# Substitutions in a minibinder against Cas2

The target was the CRISPR-associated endoribonuclease Cas2 from Spirosomataceae.

Target sequence: MYLAFYDIEIDRIRTRVADKLLRAGLERIQYSVFFGPLTDTQKKKLLTDIEKIVGDLSKSNFLLIPLSPTNIENAYHCGETPPDWEYLLGKQLTLII

Starting binder sequence: SSVAMEAAIILAAALGDADEDEFESRVEELLRRVRDVPGEELRRIQAEILEGMLRYFRRRRRQ

In silico complex, binder last:
């Protein structure tokens, strides 16, 4: 199971990314969040397509996280700003913020 | 926005230690915990994500 997230300013690019996620078989569960299973082949194709669309495009971020014990180590990110993993993992421990 | 990404990452980390057999019940537990916290944008988005995961599982069981 995977969570996919994007934050993309340019509407045309955002729509293309969302379409790739839907075609990969993921379900939109929130405005910019998708959820579902991916085979290794589906994942590789998806990430290749996303990298071509987003790459290092400014004001754009894409994140794919496996829901597994090594999820952070195996997360894929592309875009301008990597997640602040240390800060965010500290928040997970409390679930208060 | 960045709040949705933050919500998604926090939930992924919290769900990462759940076995496949326990994943859905862990989602239900987290949803109860999130609903017990005073309302904020982060908590509202976390609830929406968890509720979406539960809808996904319910849909698959009915097929």

All structures and binding effects were computed rather than measured, and may be mistaken.

## Design 1: G16W

Of the starting binder and its G16W variant, the better predicted binder was the original, which remained the running best. In helix 1, G16 had grazed target S68, P69 and N71. Tryptophan only brushed target L67, S68 and I72, and binder A12 lost its backbone hydrogen bond to target N71. The bulky ring probably disturbed the helix without finding a pocket.

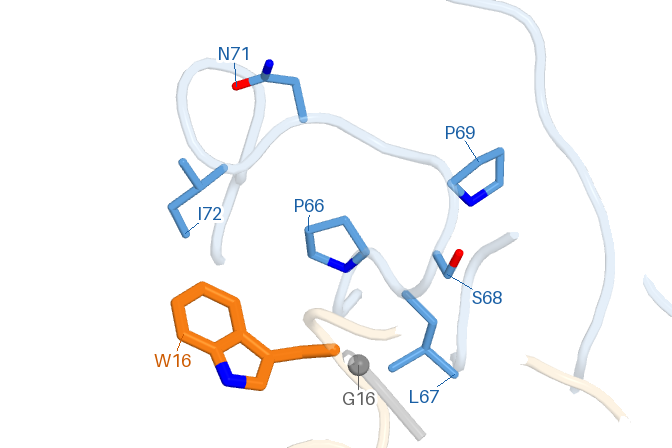
G16W near target L67, S68, P69, N71 and I72, with the old side chain gray, the new one orange and target residues blue. Here and below, any dashes link polar atoms that lie close in one sampled model; the discussion ignores those that don't recur across predictions.

## Design 2: A13Q + I49G

Computed against the running best, A13Q + I49G was strongly negative for binding. A13 in helix 1 had rested on target Q92, and I49 in helix 3 on target I29, Q30 and V33. The variant could not be placed reliably. Glycine removes hydrophobic surface and destabilizes helices, a plausible cause, but neither substitution was tested alone.

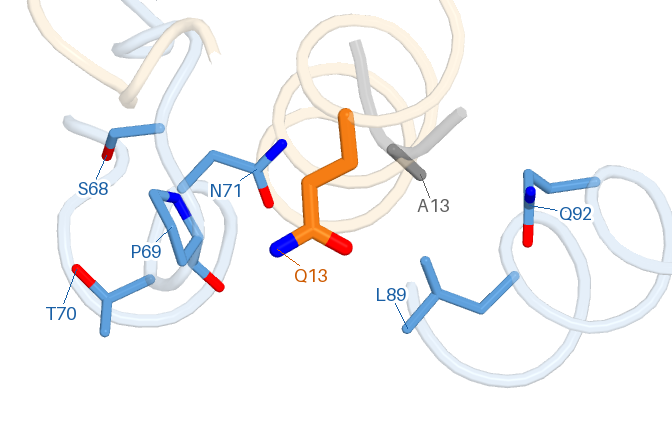
A13Q, laid onto the earlier pose, near target N71, L89 and Q92.

## Design 3: A12L

A12L was predicted to leave the binder less able to bind. This helix 1 position extended its packing from target I65 to L3 and L67 and kept its backbone bond to target N71. Binder S1 gained contact with target D7, but binder F23 lost target F35. Leucine may have gained its packing at the expense of the surrounding fit.

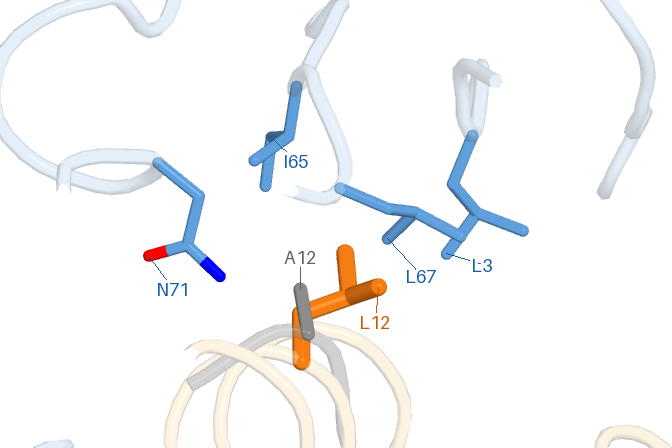
A12L beside target L3, I65, L67 and N71.

## Design 4: S2N + F57Y

Incorporating S2N + F57Y was expected to leave affinity about the same, and the pair was not kept. Position 2 in helix 1 still skimmed target D7, while position 57 in helix 3 still lay against target F35. The new amide and hydroxyl apparently found no useful partners.

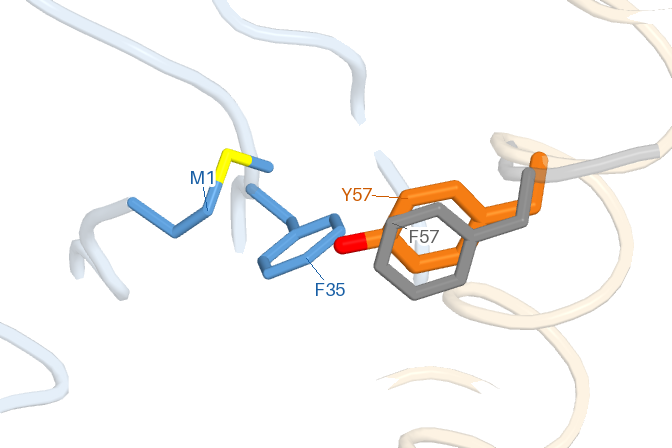
F57Y beside target M1 and F35.

## Design 5: F57L

With F57L, the prediction was that the binder held the target better. Leucine kept the contact with target F35, although neighboring binder Y56 lost target M1. An aromatic ring thus seemed unnecessary here. The smaller aliphatic side chain may have fitted more easily, but the contacts alone did not explain the gain. This design became the running best.

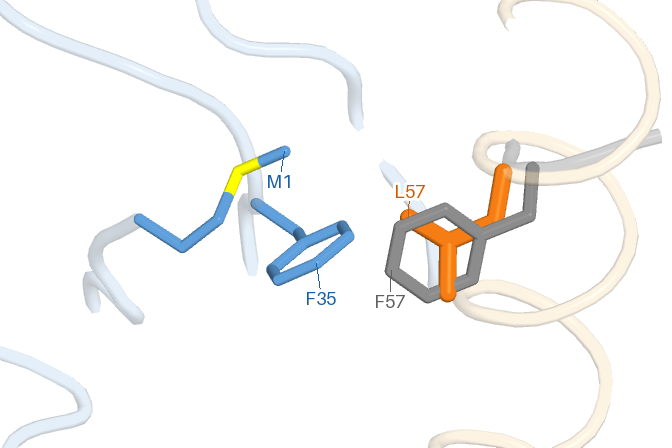
F57L beside target M1 and F35.

## Design 6: I9Q + G16A

Checked in silico, I9Q + G16A looked like a large upgrade. I9 had packed among target L63, P83, W85 and L88, whereas Q9 lay against target F5 and L88. Position 16 exchanged light contacts around target S68 for equally light ones with target T70 and L89.

Helix 1 appeared to settle differently. Binder S2 gained a backbone hydrogen bond to target D7, and binder M5 reached target Y6 and D7, while binder A4, E6 and A12 lost target F5, L88 and I65, respectively. Alanine may have steadied the helix and glutamine may have allowed the shift, but their effects could not be separated. Both joined F57L in the running best.

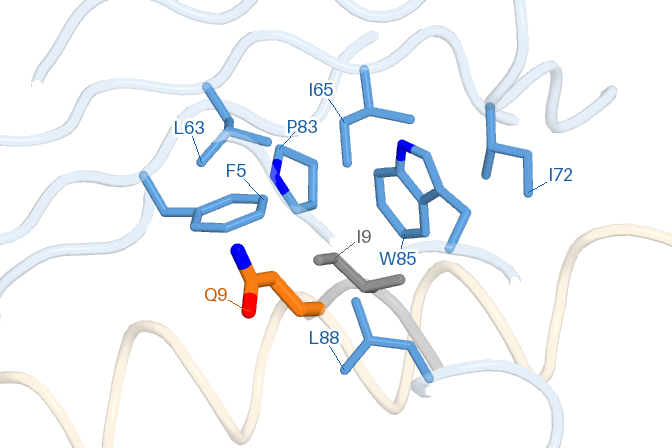
I9Q among target F5, L63, P83, W85 and L88.

## Design 7: A8G

Between the running best and the A8G variant, the running best was by far the better predicted binder. A8 in helix 1 had pressed against target F5; glycine merely grazed target L3 and F5. Binder A12 regained target I65, but binder M5, L15 and F23 lost their contacts with target L63, T70 and S68, respectively. The alanine methyl probably supplied both close packing and helix stability.

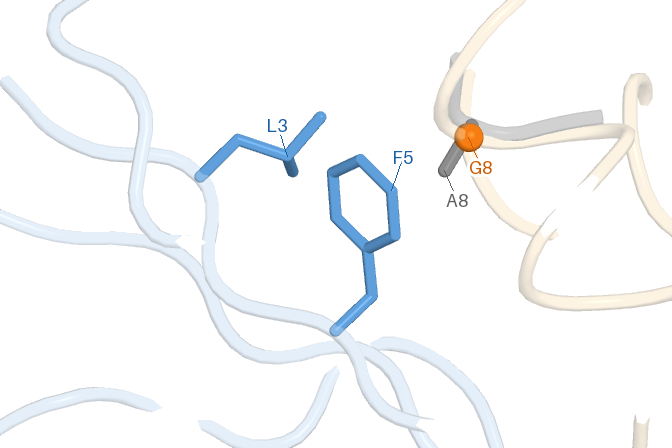
A8G beside target L3 and F5.

## Design 8: A4L + E48D

The computed outcome of A4L + E48D was strongly negative for binding. In helix 1, A4 had brushed target Q30 and S32, while leucine packed against target V33. In helix 3, the shorter D48 traded packing against target Q30 for a backbone hydrogen bond to it. Despite gains elsewhere, binder S2, M5 and A12 lost their contacts with target D7, L63 and W85, respectively, suggesting that one or both substitutions displaced helix 1.

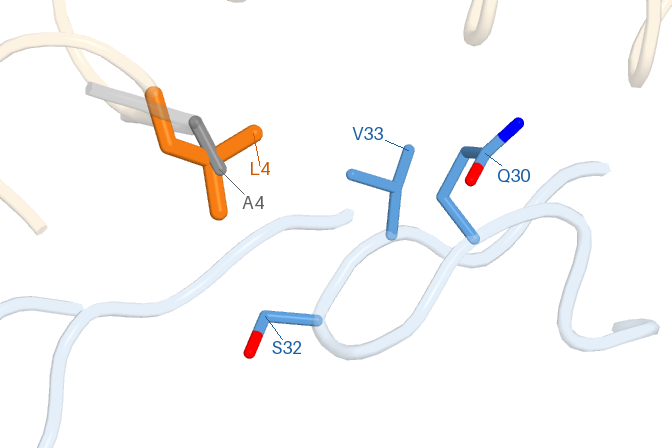
A4L near target Q30, S32 and V33.

## Design 9: R33I + E48A

R33I + E48A was predicted to leave the binder far less able to bind. Position 33 in helix 2 went from no stable contact to a glancing one with target I96, and A48 still met target Q30. Binder M5 lost target L63, binder A12 lost target W85, and binder F23 exchanged target S68 for F35. Removing two charges may have altered how the binder's helices sat together.

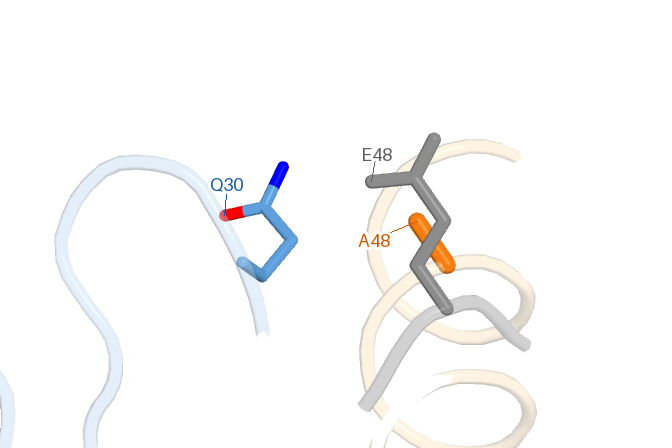
E48A beside target Q30.

## Design 10: I49Y

Incorporating I49Y was expected to reduce affinity sharply. Isoleucine had fitted against target Q30 and V33, but no dependable binding arrangement emerged with tyrosine. Together with the earlier glycine-containing design, this suggested a site suited to a medium-sized aliphatic side chain.

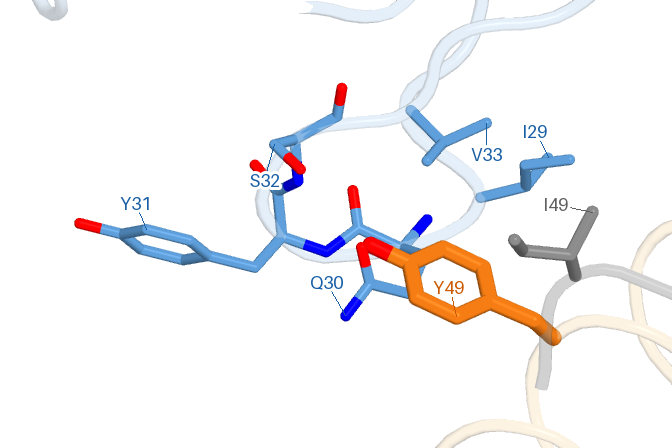
I49Y, laid onto the earlier pose, near target I29, Q30 and V33.

## Design 11: D17E

For D17E, the prediction was much weaker binding. Neither acid at this loop position made lasting contact with the target. Binder E20 and F23 gained target S68 and F35, respectively, while helix 1 lost the bond from S2 to target D7 and the packing of M5 and A12 against target L63 and W85. Local contacts did not explain why one extra methylene cost so much.

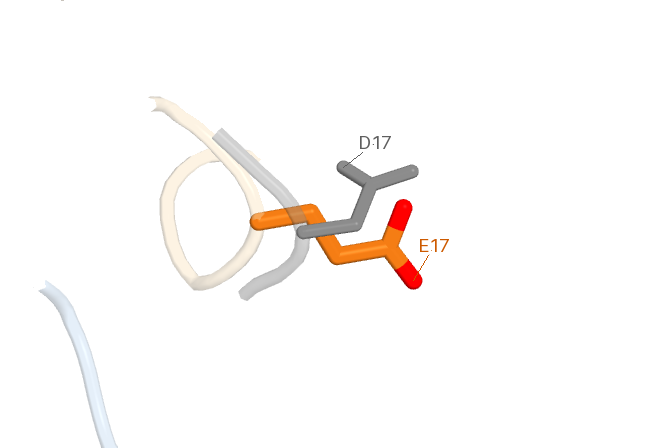
D17E, with no target residue close enough to be drawn.

## Design 12: I10Q + I45A

In silico, I10Q + I45A looked like a major downgrade. I10 in helix 1 had leaned on target K91, whereas glutamine only skimmed target L88 and K91. Shortening I45 in helix 3 removed its contact with target Q30. Although helix 1 gained other contacts, binder M5 left target Y6 and D7. Reduced hydrophobic packing at either substituted site could have been responsible.

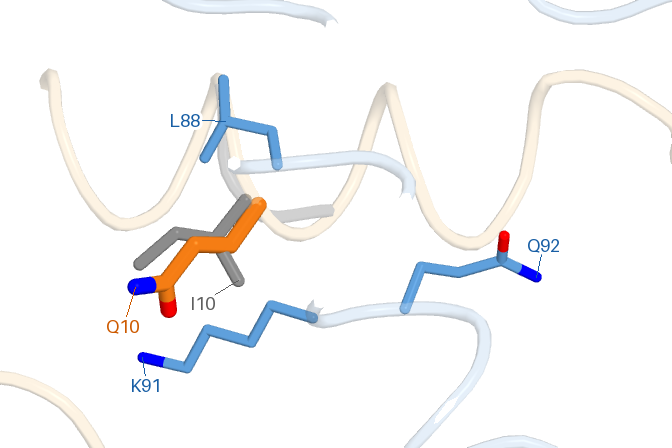
I10Q near target L88, K91 and Q92.

## Design 13: L15A + Y56F

Of the running best and the L15A + Y56F variant, the former was predicted to bind far better. L15 in helix 1 had made a backbone hydrogen bond to target T70, and Y56 in helix 3 had packed against target M1, E27 and F35. The variant's placement was uncertain. Either the leucine's bulk or the tyrosine's hydroxyl may have mattered.

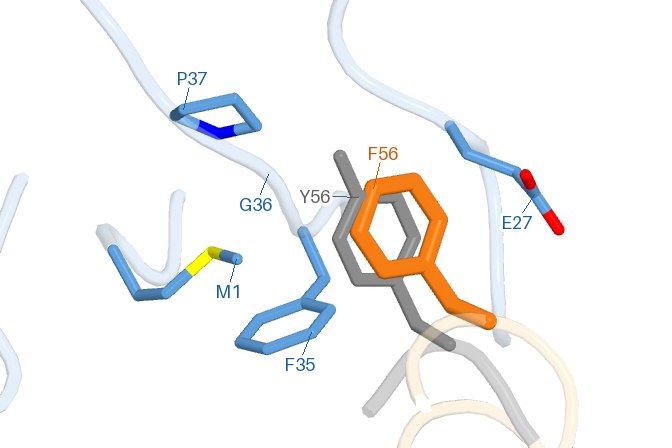
Y56F near target M1, E27 and F35.

## Design 14: L15D + Y56L

Computed against the running best, L15D + Y56L was strongly negative for binding. No trustworthy complex emerged to show what became of the contacts with target T70, M1, E27 and F35. Aspartate put a charge in place of a hydrophobic side chain, and leucine removed an aromatic ring. Because both positions again changed together, neither could be blamed alone.

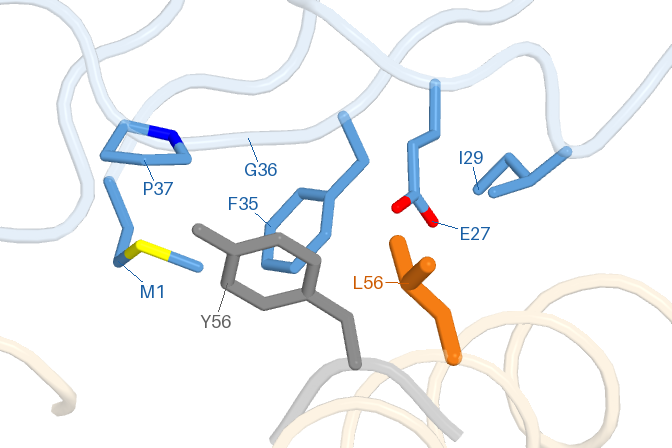
Y56L near target M1, E27, I29 and F35.

## Design 15: A8Q + A18K

A8Q + A18K was predicted to leave the binder much less able to engage the target. A8 had sat against target F5, and loop residue A18 had brushed target P69 and T70. The variant had no reliable pose. Glutamine may have been too large for the space beside target F5, though the lysine could also have contributed.

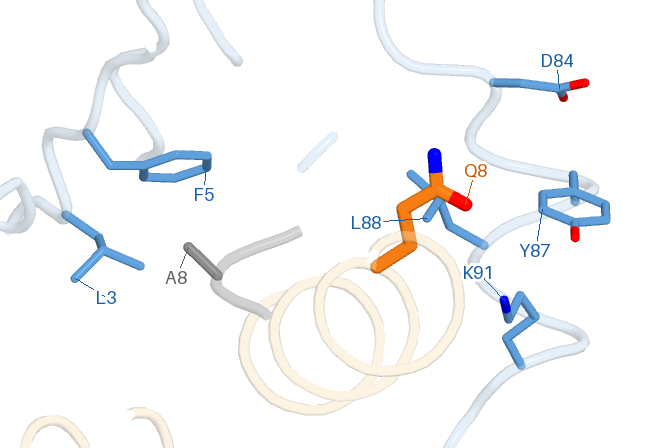
A8Q, laid onto the earlier pose, near target L3, F5 and L88.

## Design 16: M5W

Incorporating M5W was expected to leave affinity essentially unchanged, and it was not kept. In helix 1, tryptophan retained methionine's contacts with target F5, Y6, D7, N61 and L63 and added target F62. Binder A12 exchanged target W85 for I65, binder F23 gained target F35, and binder S2 lost its bond to target D7. The site seemed roomy, with gains and losses roughly balancing.

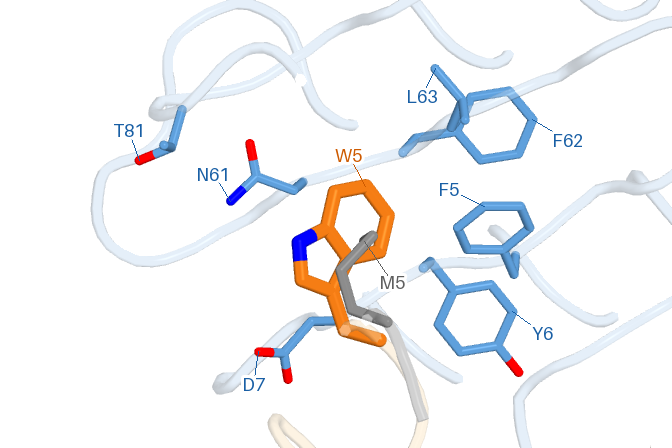
M5W among target F5, Y6, D7, N61, F62 and L63.

## I9Q + G16A + F57L and what the target favors

The best design overall was design 6, carrying I9Q + G16A + F57L. It was predicted to bind far better than the starting binder, with a confidently modelled interface.

Final binder sequence: SSVAMEAAQILAAALADADEDEFESRVEELLRRVRDVPGEELRRIQAEILEGMLRYLRRRRRQ

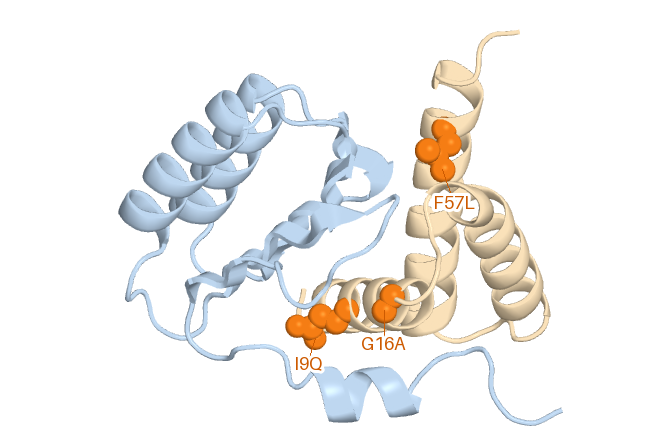
The final complex, with the target pale blue, the binder pale orange and the side chains of I9Q, G16A and F57L as orange spheres.

Helices 1 and 3 carried most of the interface. In helix 1, the predictions favored a large hydrophobic side chain at position 5, methionine or tryptophan, spanning the target strands around F5 and L63. Several much poorer designs lost part of that packing. They also favored alanine at position 8 against target F5, alanine over leucine at 12, and glutamine at 9 paired with alanine at 16.

In helix 3, the predictions favored isoleucine at 49 against target Q30 and V33, and leucine over an aromatic ring at 57 against target F35. Paired substitutions gave less certain support for keeping binder I10, L15, I45, E48 and Y56. Salt bridges from binder E6 and R59 to target K91 and E27 were present but untested.

The predictions argued against glycine at 8, bulky rings at 16 and 49, and even the conservative D17E in the loop. Added contacts at one position were a poor guide unless the rest of the interface kept its fit.